Scientist: The target is a putative restriction endonuclease domain-containing protein: MSITKHVPISVDEYLAEELVSDVKHEYLGGYAYAMAGATNVHNRVAANLLGVLHAQLRGKPCEPFNSDTKVRIEQAAYPRFYYPDGMVVCDPNDPEETFQDRPVLIAEVISESTRRTDDGEKRSAYQTIPTLDVYLVLETESPCVTVHRRTSEGFEIELYEGIDAVIPLSTIEAEVPLQDLYERVQFAK

The starting minibinder is: RRRGYIEIPEDADSELTQLVFEYRSFLFDIMEYADEDMREEINDALGELFGLIQSPDEESVEEAEDIFEEAQEELKEMDPELYEEVAEEWERR

Structure prediction before any mutation:
Amino acid sequence: MSITKHVPISVDEYLAEELVSDVKHEYLGGYAYAMAGATNVHNRVAANLLGVLHAQLRGKPCEPFNSDTKVRIEQAAYPRFYYPDGMVVCDPNDPEETFQDRPVLIAEVISESTRRTDDGEKRSAYQTIPTLDVYLVLETESPCVTVHRRTSEGFEIELYEGIDAVIPLSTIEAEVPLQDLYERVQFAK
Amino acid sequence: RRRGYIEIPEDADSELTQLVFEYRSFLFDIMEYADEDMREEINDALGELFGLIQSPDEESVEEAEDIFEEAQEELKEMDPELYEEVAEEWERR
Repeated sequence: MSITKHVPISVDEYLAEELVSDVKHEYLGGYAYAMAGATNVHNRVAANLLGVLHAQLRGKPCEPFNSDTKVRIEQAAYPRFYYPDGMVVCDPNDPEETFQDRPVLIAEVISESTRRTDDGEKRSAYQTIPTLDVYLVLETESPCVTVHRRTSEGFEIELYEGIDAVIPLSTIEAEVPLQDLYERVQFAK
Repeated sequence: RRRGYIEIPEDADSELTQLVFEYRSFLFDIMEYADEDMREEINDALGELFGLIQSPDEESVEEAEDIFEEAQEELKEMDPELYEEVAEEWERR
């Protein structure tokens, strides 16, 4: 069988093409990978998170971004660009740039098709960001959030389960009640 | 089509796609510390693996396994210490 070989592209080519692309692409190791569209449940959880954070961060130094904002992560050979489902930045890049370098919070709404990457590749990359304090993994099949929180010893895992739980985000003077995060979300029986 | 752009068909085989992404994760862990020769080997393997997703057949899973095994053998020969360190971490996952 003849296998088609793909050739890597530069960051400048990626960023230029991404400006005019009809679909978003993540960039890893010199290659751009198309992102699939998300379900309504996925997008509802992401929208609820953004709404909660927007309301609580109004008038404060840090600001939230939605899934149309890229995060740039420095790596040895090629930087990585992802589109996290949620992001909070306290020291934003110039407004004319199309990515952020210094998030303090990243959130991903997980699906079965992305679980392995959200739990491995992305988590590892995000945790290399010096400013990152919190990485949230938001489930869509139950009201459950896994929190990876930076400590002096690295990242520690916290689990928040149930509609009555509240995630503290003390470093940005906010909190996320799961009741608000999962508003209008129905779970399978 | 565009060079360096990887499209995953909506009807792509789930088993093949998951396998290729697991292999990608390993190769990227090595890429982090790779010299130019190792990067070329990794890019060759990635191009072949993602080519299978875009034009799959009944043998594509076995072909993906063969491609990855060959890449592992080449990378181990090029830098055995780096390879073993990443491989040990990978097996713990």

Where do they meet?

Colleague: The binder's opening loop pairs its backbone with target V7, A32 and A34, while two helices reach target I3, K5, L28, Y33 and A77. All structures and outcomes here are computed predictions, untested by experiment.

Scientist: What about swapping the binder's R to E at position 1 and S to E at position 55? Neither holds a steady contact.

Colleague: The pair is predicted to be beneficial and becomes the template for further swaps. E55 only grazes target T4, so the gain may be indirect: binder M31 now meets target A77 and Y78.

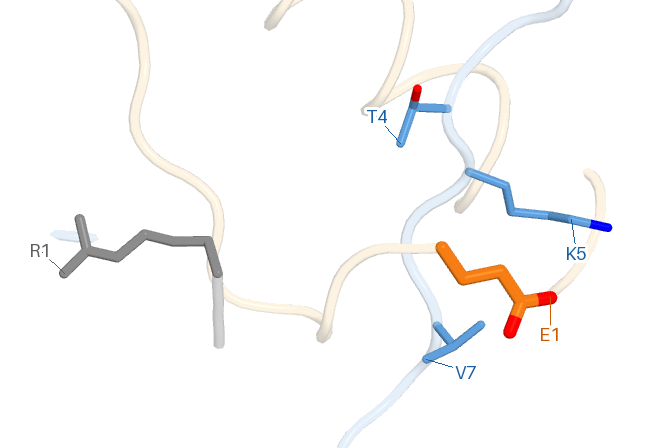
R to E at position 1 near target T4 and K5, with the old side chain gray, the new orange and the target blue. The close-ups each come from a single predicted structure, whose polar contacts are dashed; the text follows the consensus of the predictions, so the two can differ.

Scientist: I to F at position 6, F to N at 21 and Q to E at 54? I6 touches target H6, Y31 and Y33, F21 target Y33, and Q54 target H6.

Colleague: That variant is predicted to be deleterious. F6 keeps its backbone bonds but packs only against target Y33, which N21 leaves. Lost packing probably outweighs E54's new hydrogen bond to target H6.

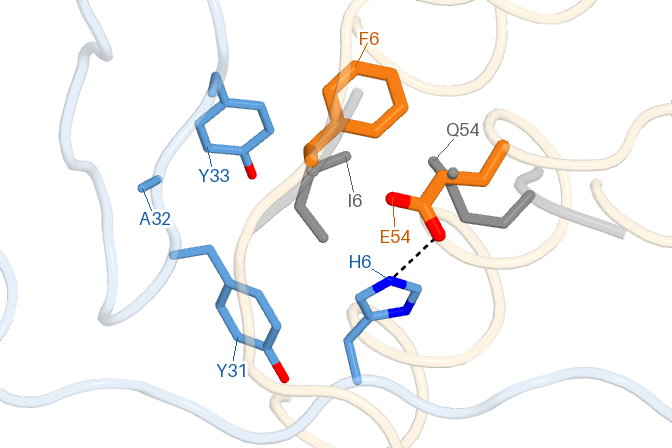
I to F at position 6 and Q to E at 54, with target H6 and Y33.

Scientist: R to H at position 3, which salt-bridges target E13 and E17, with I to P at 6?

Colleague: Strongly deleterious, by prediction, with no reliable placement of the binder. Proline lacks an amide hydrogen and may break the backbone pairing, though losing arginine could also matter.

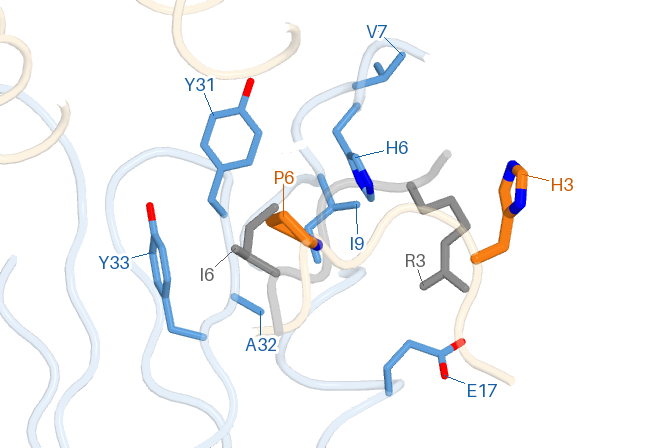
R to H at position 3 and I to P at 6, with target E17 and A32.

Scientist: R to Q at position 24 and E to R at 63? R24 contacts target Y33, D118 and E121; E63 brushes target I3.

Colleague: These are predicted to be deleterious. Q24 still hydrogen-bonds to target Y33 but loses packing and salt bridges, a plausible cost. R63 has no lasting contact.

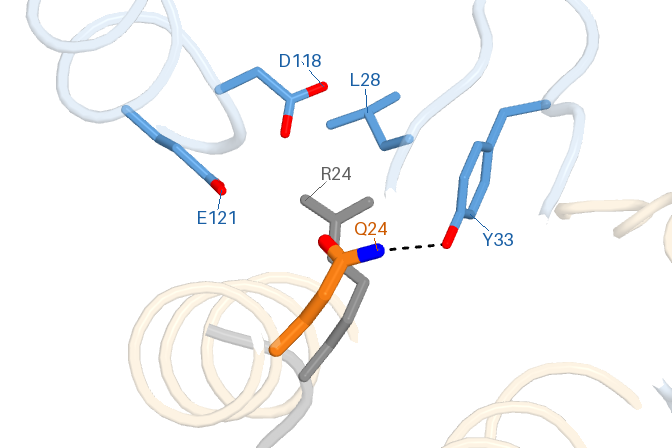
R to Q at position 24, with target Y33, D118 and E121.

Scientist: F to Q at position 28 and L to M at 52? F28 rests on target L28 and G29, L52 on target I3.

Colleague: The prediction is neutral, so the template stays. Both contacts fade, suggesting neither original side chain is essential.

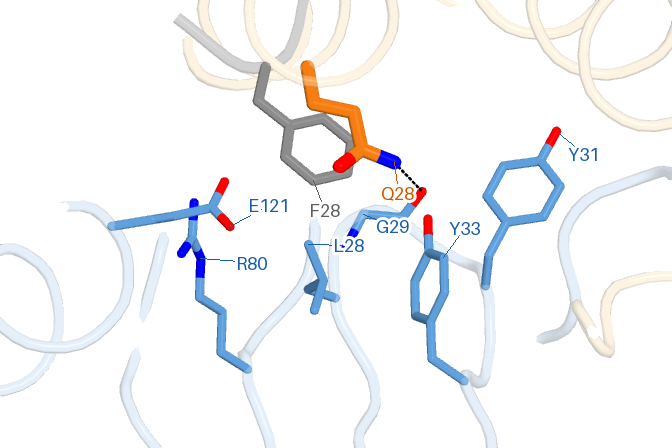
F to Q at position 28, with target L28 and G29.

Scientist: R to N at position 2, I to L at 30 and Q to E at 54? R2 touches target T4 and V7, Q54 target H6, and I30 nothing steadily.

Colleague: This is predicted to be beneficial, and all three carry forward. N2 packs against target H6 and E54 hydrogen-bonds to it, while L30 stays uninvolved. Surrounding that histidine may help.

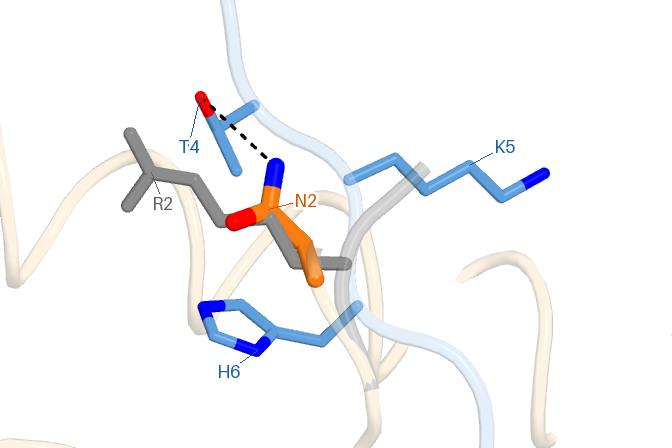
R to N at position 2, with target T4 and H6.

Scientist: N to Q at position 43 and L to M at 46? Both contact target Y31, and N43 also target P8.

Colleague: They are predicted to be neutral and are not kept. The longer Q43 reaches target Y78 without evident gain, and M46 packs as leucine does.

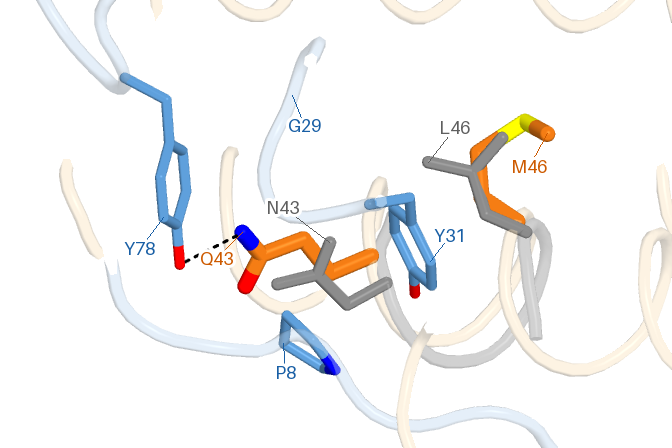
N to Q at position 43 and L to M at 46, with target Y31 and Y78.

Scientist: I to Y at position 6, E to V at 7, G to S at 47 and E to D at 48? Their target partners include Y33, A34, the H6 backbone and K5, respectively.

Colleague: The set is predicted to be deleterious. Y6 preserves its contacts, but the binder shifts, with S47 bonding to target T4 and D48 meeting target I3. Perhaps position 47 lacks room for a side chain.

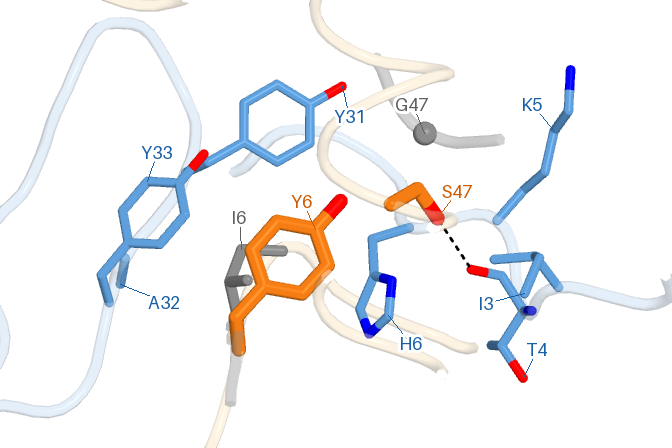
I to Y at position 6 and G to S at 47, with target T4, H6 and Y33.

Scientist: F to Y at position 21, against target Y33, and E to Q at 32, against target Q75 and A76?

Colleague: A strongly deleterious effect is predicted. Q32 adds contacts with target R80 and S124, but Y21 leaves target Y33 and binder R24 loses its hydrogen bond there. Disturbing that aromatic patch may contribute.

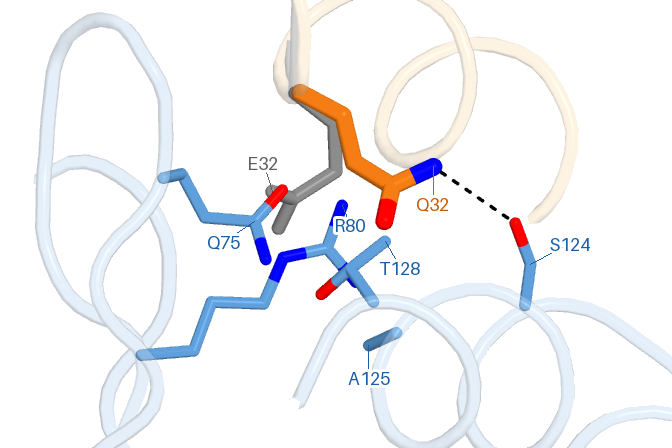
E to Q at position 32, with target Q75, R80 and S124.

Scientist: R to F at position 39, N to Q at 43 and D to E at 44? R39 skims target A77 and Y78, N43 touches target P8 and Y31, and D44 target K5.

Colleague: This is predicted to be neutral, leaving the template unchanged. F39 packs against target G29, A77 and Y78, and E44 retains the salt bridge. Losses elsewhere may offset the added packing.

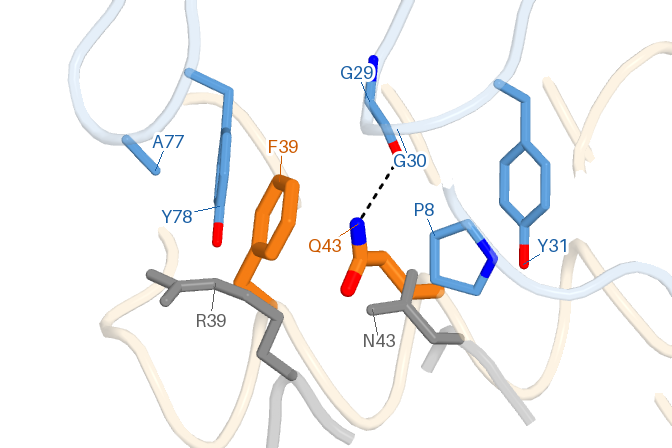
R to F at position 39 and N to Q at 43, with target G29 and Y78.

Scientist: S to D at position 25, F to I at 28, L to M at 46 and E to L at 48? On the target, these graze E121 and touch L28 with G29, Y31 and K5, respectively.

Colleague: Together they are predicted to be beneficial, giving a new template. The partners persist, though D25 sits against the like-charged target E121, which loses its bridge to binder R24. The contacts don't explain the gain.

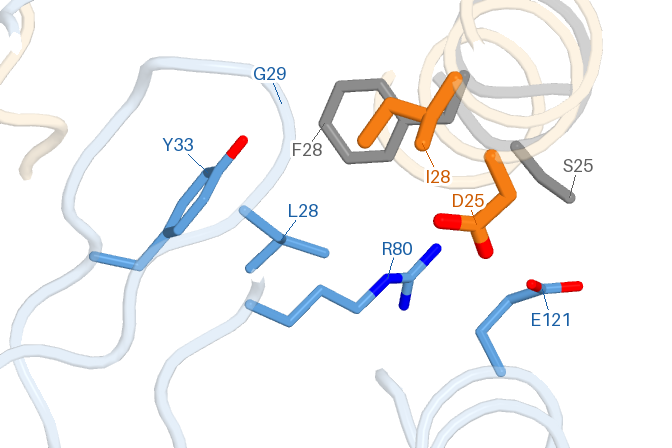
S to D at position 25 and F to I at 28, with target L28 and E121.

Scientist: R to A at position 39, now against target A77, and I to V at 67, which brushes target I3?

Colleague: The prediction is deleterious. A39 only skims the target, V67 loses touch, and binder E32 loses its bond to target A76. The shorter side chains may offer too little support.

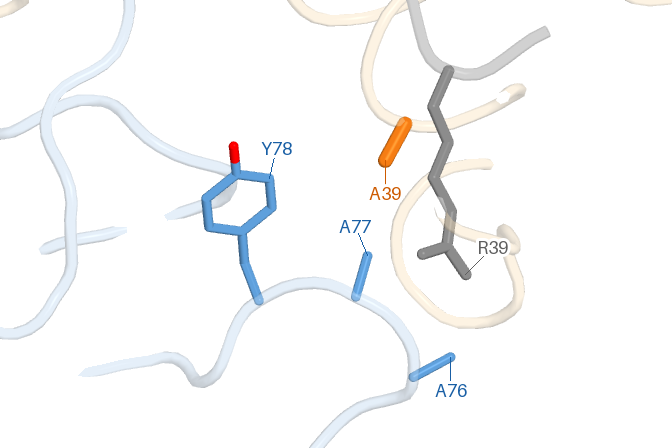
R to A at position 39, with target A76, A77 and Y78.

Scientist: Y to E at position 5, E to I at 32, D to N at 44 and L to F at 48? Y5 nestles among target I9, E17, H25 and A32. E32 meets target Q75 and A76, the others target K5.

Colleague: This variant is predicted to be strongly deleterious. E5 retains only target H25, I32 loses target A76, and N44 trades a salt bridge for a hydrogen bond. Replacing a ring with an acid near target E17 is a likely contributor.

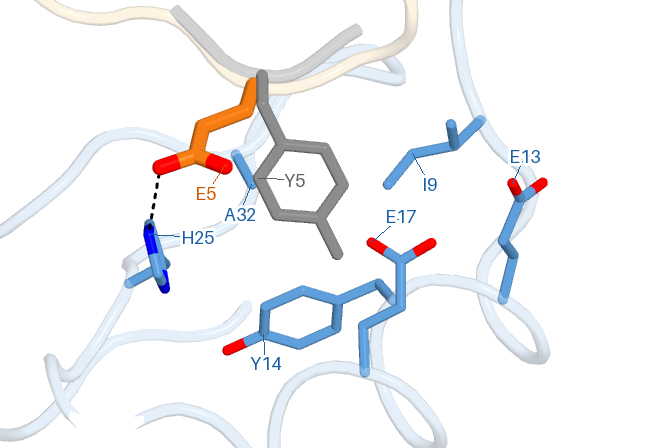
Y to E at position 5, with target I9, E17 and H25.

Scientist: N to S at position 2, G to I at 4, Y to N at 5 and E to F at 54? N2 and E54 flank target H6, G4 pairs with target V7 and A32, and Y5 fills that same niche.

Colleague: These are predicted to be severely deleterious, and no dependable arrangement emerges. Bulk at position 4 may obstruct backbone pairing, but no swap can be singled out.

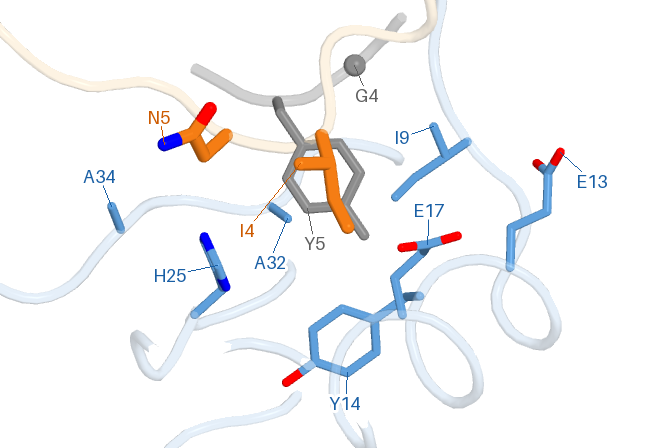
G to I at position 4 and Y to N at 5, with target I9 and A32.

Scientist: E to D at position 22, currently without a steady partner, and N to Q at 43, now only grazing target P8, G29, Y31 and Y78?

Colleague: The pair is predicted to be beneficial and joins the template. D22 stays free, while Q43 packs against target P8 and hydrogen-bonds to target G29, Y31 and Y78. Its reach may help only in context, since earlier Q43 variants are neutral.

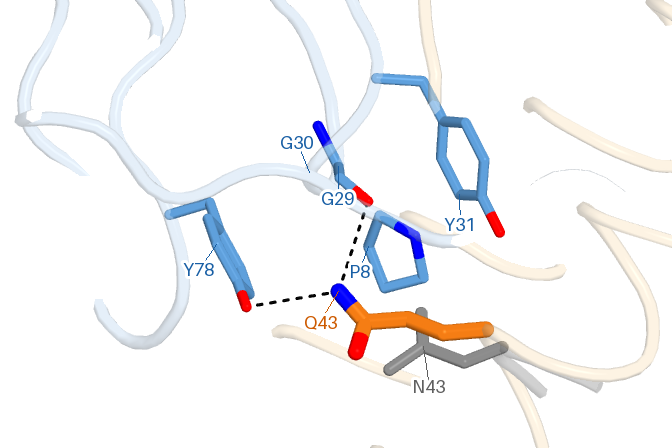
N to Q at position 43, with target P8, G29, Y31 and Y78.

Scientist: R to F at position 39, against target A77, and I to L at 53, which has no stable contact?

Colleague: That is predicted to be deleterious. F39 settles on target Y78, which loses its hydrogen bond to binder Q43. They may compete, although F39 also appears in a neutral variant and L53 could contribute.

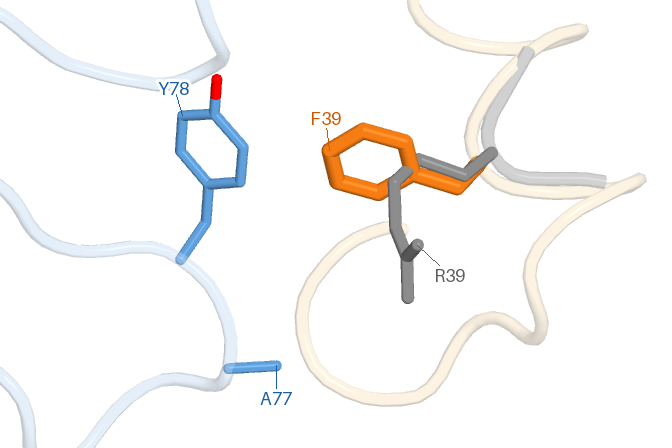
R to F at position 39, with target A77 and Y78.

Scientist: Which design is best overall?

Colleague: The template carrying D22 and Q43, predicted to be far better than the start: ENRGYIEIPEDADSELTQLVFDYRDFLIDLMEYADEDMREEIQDAMGLLFGLIEEPDEESVEEAEDIFEEAQEELKEMDPELYEEVAEEWERR

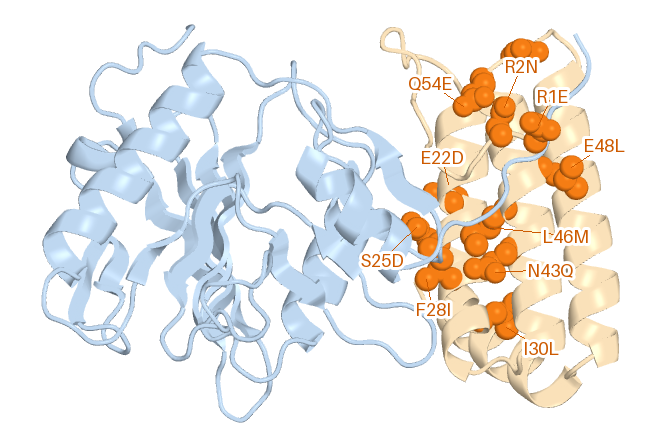
The final complex, with the target pale blue, the binder pale orange and changed side chains as orange spheres.

Scientist: What does this target want from a binder?

Colleague: The swaps come in groups, so individual preferences are inferences. The predictions favor a loop pairing with the target's backbone, with positive R3 beside target E13 and E17, tiny G4, aromatic Y5 and branched I6. They favor polar N2 and E54 around target H6, and F21, R24, M46 and F50 covering target Y31 and Y33. Binder Q43 and G47 supply hydrogen bonds, acidic D44 meets target K5, and long E32 and R39 reach target Q75 to A77.

They disfavor variants with proline or aromatics at binder position 6, side chains at 4 or 47, or replacements for Y5, F21 or R24.